The target is a Streptomyces tetratricopeptide repeat protein, possibly a single domain of it: MPLAERALRIDEAAYGPDDPYVSFDLVALATVHADLGDYATAVPLIARALRIREAHYPPDHLYIGYALLFKAQALHALNDPSAGEPARRGADILHRQLGRTHPKTEDAFALADRLRG

The starting binder is a nanobody: QVQLQQSGGGLVQAGGSLRLSCAASGRFLIDFAVGWFRQAPGKEREFVGGITPIGGRTTYADSVRGRFTISRDDAKATVYLQMNSLKPEDTAVYYCATSYSARRVSRESDYFIWGQGTQVTVSS

The two are predicted to dock like this:
Amino acid sequence: MPLAERALRIDEAAYGPDDPYVSFDLVALATVHADLGDYATAVPLIARALRIREAHYPPDHLYIGYALLFKAQALHALNDPSAGEPARRGADILHRQLGRTHPKTEDAFALADRLRG
Amino acid sequence: QVQLQQSGGGLVQAGGSLRLSCAASGRFLIDFAVGWFRQAPGKEREFVGGITPIGGRTTYADSVRGRFTISRDDAKATVYLQMNSLKPEDTAVYYCATSYSARRVSRESDYFIWGQGTQVTVSS
Repeated sequence: MPLAERALRIDEAAYGPDDPYVSFDLVALATVHADLGDYATAVPLIARALRIREAHYPPDHLYIGYALLFKAQALHALNDPSAGEPARRGADILHRQLGRTHPKTEDAFALADRLRG
Repeated sequence: QVQLQQSGGGLVQAGGSLRLSCAASGRFLIDFAVGWFRQAPGKEREFVGGITPIGGRTTYADSVRGRFTISRDDAKATVYLQMNSLKPEDTAVYYCATSYSARRVSRESDYFIWGQGTQVTVSS
């Protein structure tokens, strides 16, 4: 935990708070929180990473798709009904980038179907 | 919990090639720098090479530069270590790991999730 927070602080200072590298540090920190069951802290970190990636990558980039699926999983763990929208968007991105039969695409649609409602 | 699963490895003659794989559950590896480390018997674990998430930039220890290649397949959530022109001194247990830092790959203390290790033995 402290090492992940320090890595984020260092990269924010070196590159600025909106640099693409910062978005990867944010997901790393969110992952540590999620592994500890702290999804309430993970969600805003993922959301910030998404804002950075949407500013720097095409809207159908896999980095955006995977971050959306992570956000959906974290929201679902919090019983937040807004999880369905990012799950569907993430699955659509993986479908376009990896194809319908790719295992990651199938997993994403299964998640999106489960979170419909 | 995220886990790293390593595969590949084994016994090979000097001059031969092996490919090691490091796969994560879920989306994990696409967002992290991944490093390869090795530990020979009686020696400290040492950095072999690493790859960043942005641009897929690679860095290698001098002892393996030009012989080893790291690549990533984001679709499979897998990172590979291709080892060519193997020498007996490459004999070691090889570990993959993920780093807290998206840009620094060579500093072992930045790594927080480690694979189980894969034995590589190079006979003369």

The site is mostly helical. The binder's CDR1 lies against target Val27, Thr31, Arg53 and Tyr66, CDR2 against Pro20, Tyr21 and Phe24, and CDR3 along a surface that includes Leu3, Tyr15 and Asp25. Residues are numbered sequentially along each chain, without an antibody scheme. Substitutions are always in the binder, and the residues they touch are the target's. Structures and binding outcomes alike are computed; nothing here has been measured. Each step is compared with the incumbent, the best design so far.

Step 1 changes isoleucine 54, which rests on target Pro20, Tyr21 and Phe24, to tyrosine. The variant is a poorer predicted binder. It cannot be placed confidently, perhaps because a rigid ring fits badly here.

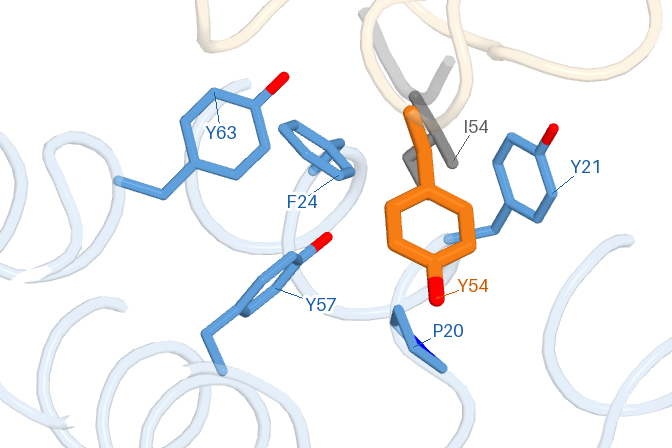
Isoleucine 54 to tyrosine near target Pro20, Tyr21 and Phe24, with the old side chain gray, the new one orange and target residues blue. Here and below, any dashes link polar atoms that lie close in one sampled model; a bond that most other predictions lack is treated as absent in the text.

Step 2 changes phenylalanine 112, which only grazes target Val32, to leucine. By the model, binding becomes less likely. No reliable pose emerges, which so slight a contact does not explain.

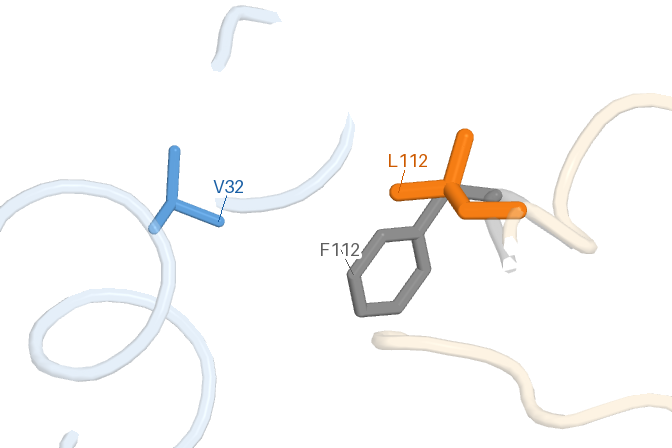
Phenylalanine 112 to leucine beside target Val32.

Step 3 combines isoleucine 30 to phenylalanine, proline 53 to valine, tyrosine 100 to tryptophan and alanine 102 to methionine. The originals touch, respectively, target Leu62, Tyr63 and Tyr66; Phe24 and Tyr63; Leu3, Ala4 and Val32; and Tyr21, Phe24 and Asp25. The result is a far poorer predicted binder, with no dependable pose. The added bulk may crowd the interface.

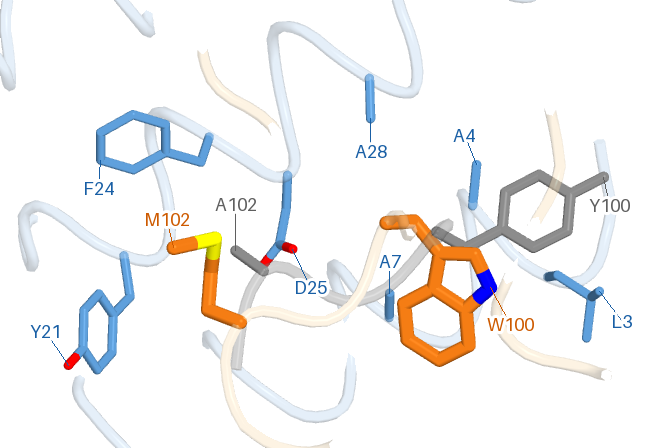
Tyrosine 100 to tryptophan and alanine 102 to methionine near target Leu3, Ala4, Phe24 and Asp25.

Step 4 takes isoleucine 30 to valine, aspartate 31 to asparagine, phenylalanine 32 to tyrosine and tyrosine 100 to tryptophan. Besides the contacts just described, binder Asp31 touches Val27 and forms a salt bridge with Arg53, while binder Phe32 covers Ala28 and Thr31. This variant is much less likely to bind, by the model. Its placement is uncertain, and the lost charge is one possible cause.

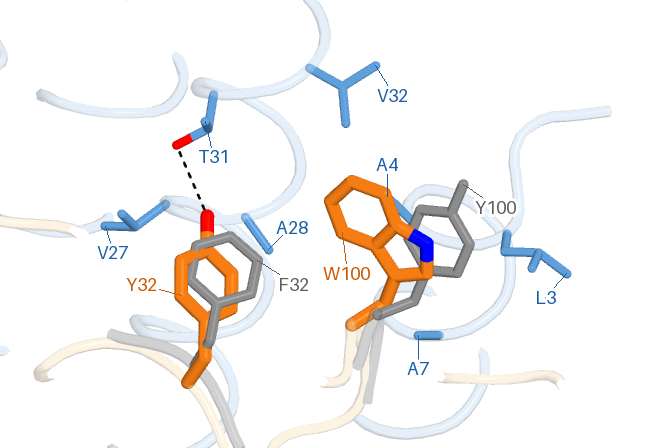
Tyrosine 100 to tryptophan and phenylalanine 32 to tyrosine near target Leu3, Ala28, Thr31 and Val32.

Step 5 changes phenylalanine 28, which leans on target Thr31, to threonine. The variant is a better predicted binder and becomes the incumbent. Threonine lies against Tyr66 instead, suggesting that a smaller residue lets CDR1 settle more comfortably.

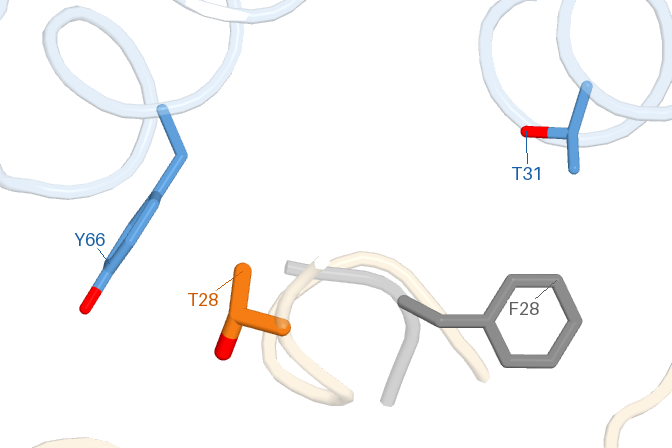
Phenylalanine 28 to threonine with target Thr31 and Tyr66.

Step 6 combines aspartate 31 to glycine, phenylalanine 32 to valine, alanine 102 to methionine and arginine 104 to isoleucine. The first three contact the target as described, and binder Arg104 touches Ile10 and pairs with Asp11. Binding is far less likely, by the model. No trustworthy pose remains, plausibly because both salt bridges are removed.

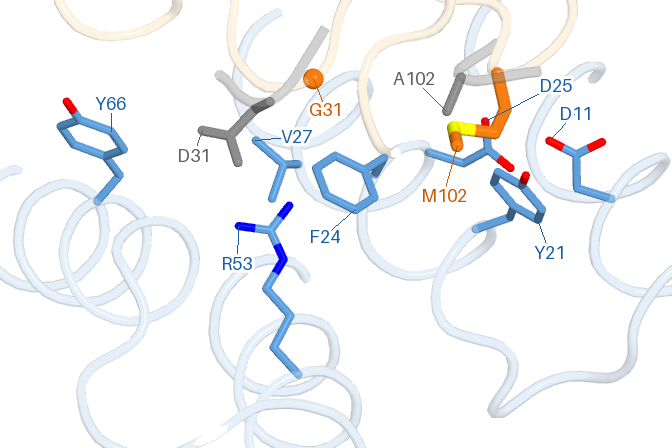
Alanine 102 to methionine and aspartate 31 to glycine near target Phe24, Asp25, Val27 and Arg53.

Step 7 changes only aspartate 31, the partner of target Arg53, to lysine. This is a much poorer predicted binder, again without a reliable pose. Lysine would bring a positive charge up to the arginine, probably turning attraction into repulsion.

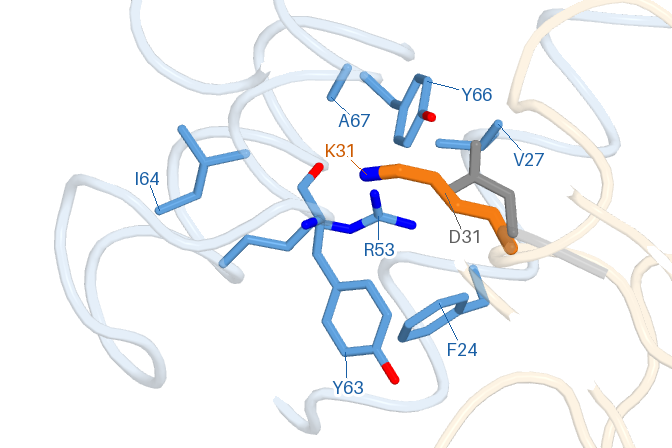
Aspartate 31 to lysine, laid onto the earlier design's pose, near target Val27 and Arg53.

Step 8 takes isoleucine 54, on target Pro20, Tyr21 and Phe24, to proline. The model finds it less likely to bind. Proline keeps the two aromatic contacts but misses Pro20, so it may be too short or stiff for this patch.

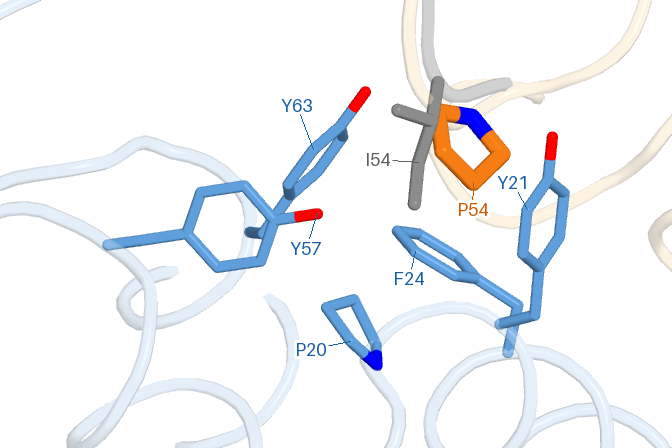
Isoleucine 54 to proline near target Pro20, Tyr21 and Phe24.

Step 9 changes alanine 102 to glycine. The alanine touches target Tyr21 and Phe24, and its backbone hydrogen-bonds to Asp25. The variant is more likely to bind, by the model, and is carried forward. Glycine gives up the packing but keeps the bond, and binder Phe112 gains a contact with Ala28. Removing the methyl group may let CDR3 sit closer.

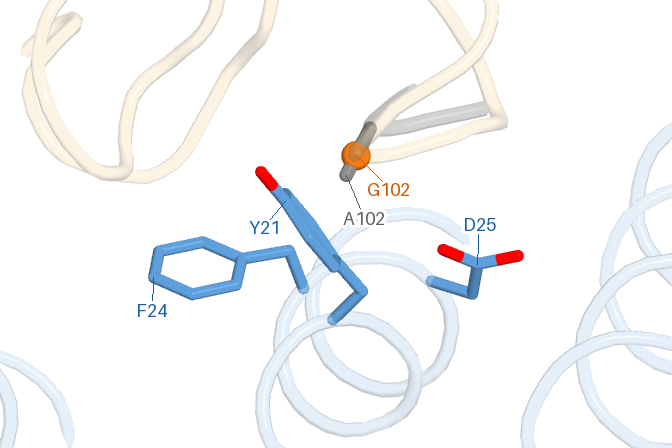
Alanine 102 to glycine near target Tyr21, Phe24 and Asp25.

Step 10 combines isoleucine 54 to methionine, arginine 57 to isoleucine, serine 109 to glutamate and isoleucine 113 to tyrosine. Binder Ile54 occupies its usual patch, Arg57 brushes target Tyr21, Ser109 brushes target Leu3, and Ile113 has no lasting contact. A better predicted binder results, and all four substitutions enter the incumbent. Methionine keeps the old contacts and adds Tyr57 and Tyr63, with a backbone hydrogen bond to Tyr63 replacing that of binder Pro53. The new tyrosine lies on Thr31 and Asp35 and hydrogen-bonds to the latter, while positions 57 and 109 stay marginal. The wider contact may explain the gain, though no substitution is tested alone.

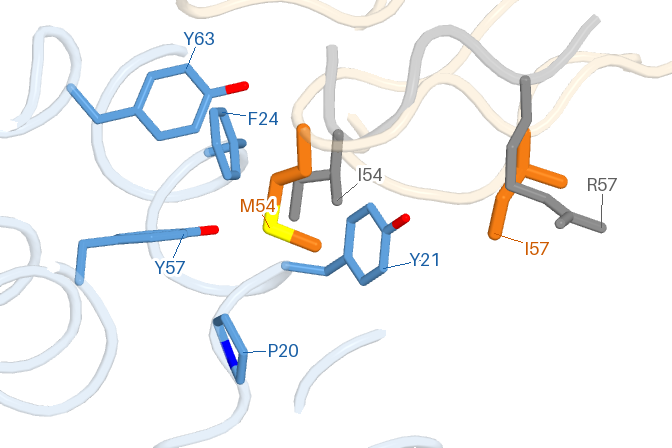
Isoleucine 54 to methionine and arginine 57 to isoleucine near target Tyr21, Phe24, Tyr57 and Tyr63.

Step 11 changes phenylalanine 112, now against target Ala28 and Val32, to proline. The model makes binding much less likely. Proline has no persistent contact. Although binder Asp31 gains Phe24, binder Met54 loses its hydrogen bond and Tyr113 leaves target Thr31, suggesting a wider shift in the pose.

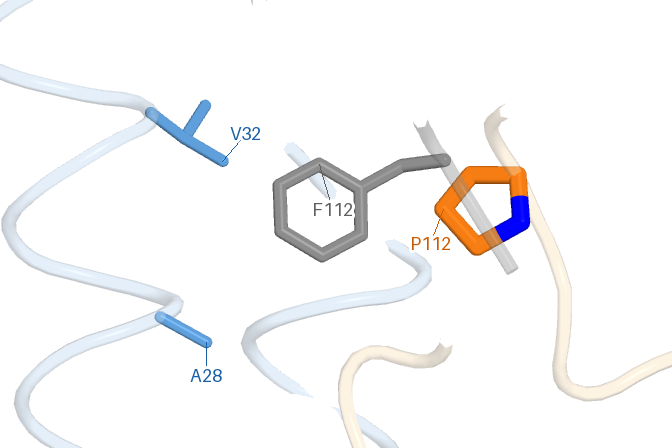
Phenylalanine 112 to proline near target Ala28 and Val32.

Step 12 takes methionine 54 to leucine, isoleucine 57 to serine, glycine 102 to alanine and tyrosine 113 to isoleucine. These positions hold, in order, the aromatic patch, a faint Tyr21 contact, the Asp25 bond, and Thr31 with Asp35. The variant is a far poorer predicted binder. Leucine reaches only Tyr21 and Tyr57, and the Asp35 bond, the Asp11 salt bridge and binder Phe112's contact with Ala28 disappear. The combined losses probably matter.

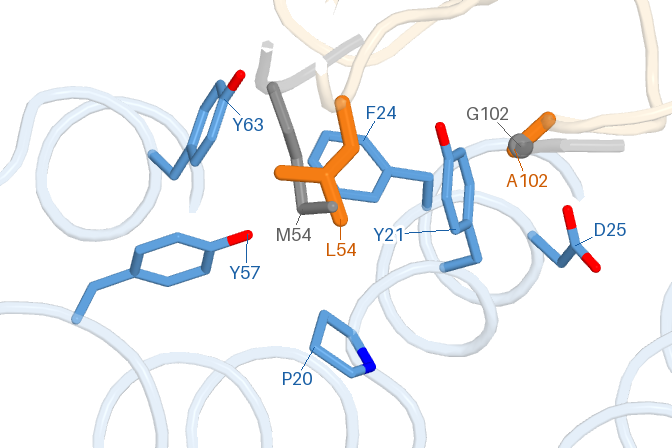
Methionine 54 to leucine and glycine 102 to alanine near target Tyr21, Phe24, Asp25 and Tyr57.

Step 13 combines aspartate 31 to valine, phenylalanine 32 to isoleucine, proline 53 to isoleucine and arginine 103 to serine. The originals engage target Val27 and Arg53; Ala28; Phe24; and Tyr15 and Tyr21. By the model, this design is far less likely to bind. It finds no convincing pose, perhaps because all three loops are disturbed.

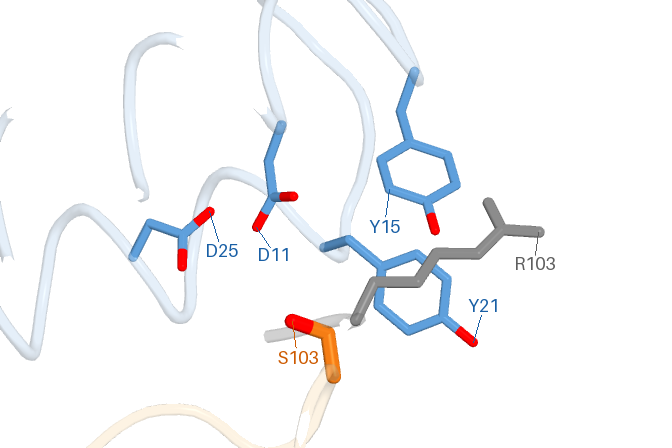
Arginine 103 to serine near target Tyr15 and Tyr21.

Step 14 takes arginine 27 to phenylalanine, aspartate 31 to serine, threonine 52 to serine and tyrosine 113 to histidine. These residues bond to target Thr31, Arg53, Tyr21 and Asp35, respectively, and the arginine also touches Phe70. The outcome is a much poorer predicted binder. With no reliable pose, the lost salt bridge is only one suspect.

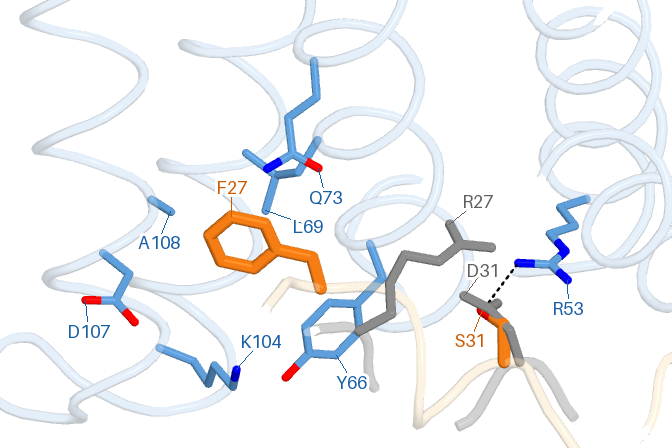
Arginine 27 to phenylalanine and aspartate 31 to serine near target Arg53, Tyr66 and Lys104.

Step 15 combines glycine 26 to tryptophan, arginine 103 to valine, glutamate 109 to isoleucine and tyrosine 113 to arginine. The glycine's backbone bonds to target Lys104, and the others touch Tyr15 and Tyr21; Leu3, faintly; and Thr31 and Asp35. Binding is less likely, by the model. Valine keeps both tyrosine contacts, isoleucine meets Leu3 and arginine pairs with Asp35. These apparently fail to offset the lost Lys104 bond and reduced packing on Thr31.

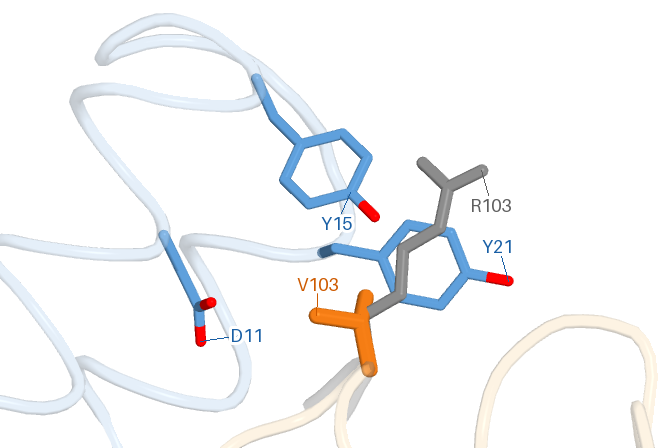
Arginine 103 to valine near target Tyr15 and Tyr21.

Step 16 changes serine 101, which hydrogen-bonds to target Asp11, to phenylalanine. This yields a far poorer predicted binder. The ring touches Ala7 and Ile10 but cannot make that bond, and backbone bonds from binder Gly26 and Met54 vanish. Its bulk may displace the binder.

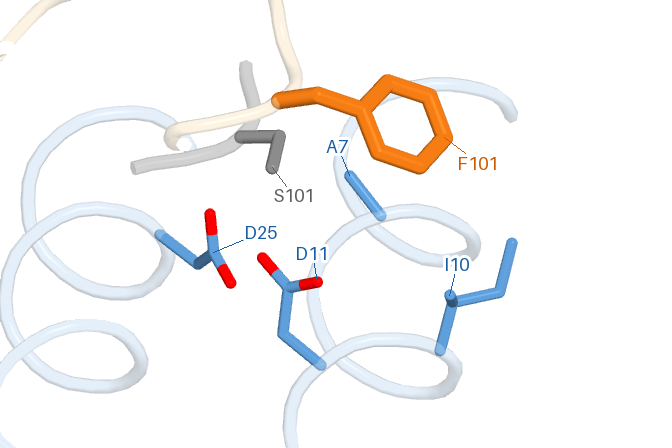
Serine 101 to phenylalanine near target Ala7, Ile10 and Asp11.

Step 17 takes phenylalanine 112, on target Ala28 and Val32, to glutamine. The variant is less likely to bind, by the model. Glutamine only skims Val32, binder Tyr100 loses that same partner, and CDR1 contacts with Lys104 and Thr31 weaken. Since leucine and proline also fall short, the aromatic ring itself probably helps.

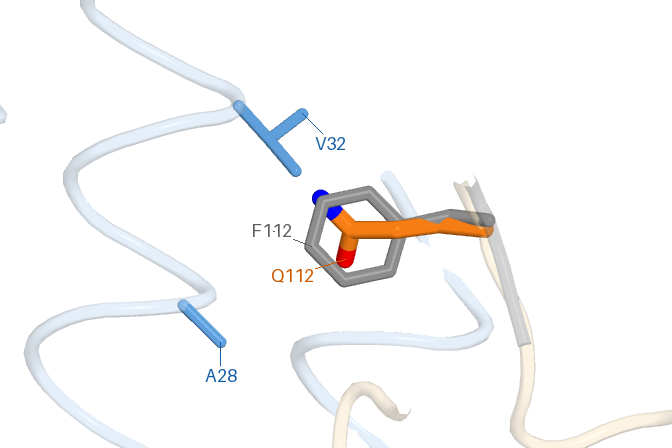
Phenylalanine 112 to glutamine near target Ala28 and Val32.

Step 18 combines aspartate 31 to asparagine, serine 99 to alanine, tyrosine 100 to phenylalanine and tyrosine 113 to arginine. The serine grazes target Ala28, and the others hold their Arg53, Leu3 and Asp35 sites. It is a much poorer predicted binder. Phenylalanine preserves the packing, but asparagine offers Arg53 only a hydrogen bond and the new arginine makes no stable contact. Weaker polar anchoring may be responsible.

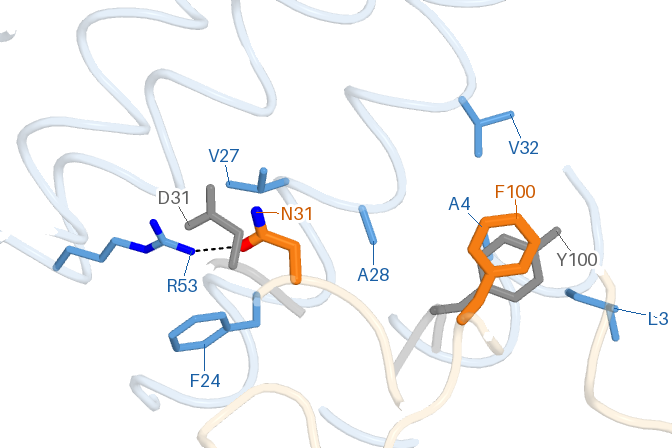
Tyrosine 100 to phenylalanine and aspartate 31 to asparagine near target Leu3, Val32 and Arg53.

The best design is the step 10 incumbent, a far better predicted binder than the start, with a confidently modelled interface. It carries Thr28, Met54, Ile57, Gly102, Glu109 and Tyr113: QVQLQQSGGGLVQAGGSLRLSCAASGRTLIDFAVGWFRQAPGKEREFVGGITPMGGITTYADSVRGRFTISRDDAKATVYLQMNSLKPEDTAVYYCATSYSGRRVSREEDYFYWGQGTQVTVSS

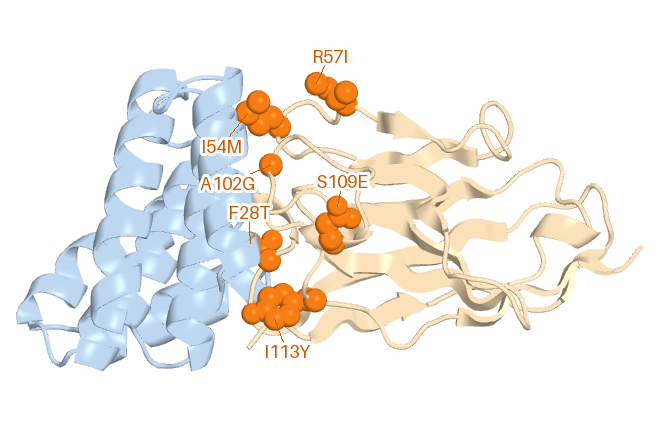
The final complex, with the target pale blue, the binder pale orange and side chains that differ from the start as orange spheres.

Against this target, the predictions favor an acidic residue at binder position 31, facing Arg53. Every variant lacking it fares far worse, although only lysine is tested alone. They also favor a small hydrogen-bonding residue at 101 for Asp11, glycine at 102 beside Asp25, threonine over phenylalanine at 28, and phenylalanine at 112 over Ala28 and Val32. With support only from combined substitutions, they favor flexible methionine at 54 among the target's aromatic rings, tyrosine at 113 for Asp35, and retaining binder Ile30, Tyr100 and Arg104. They disfavor positive charge at 31, tyrosine or proline at 54, bulk at 101 and loss of the aromatic ring at 112.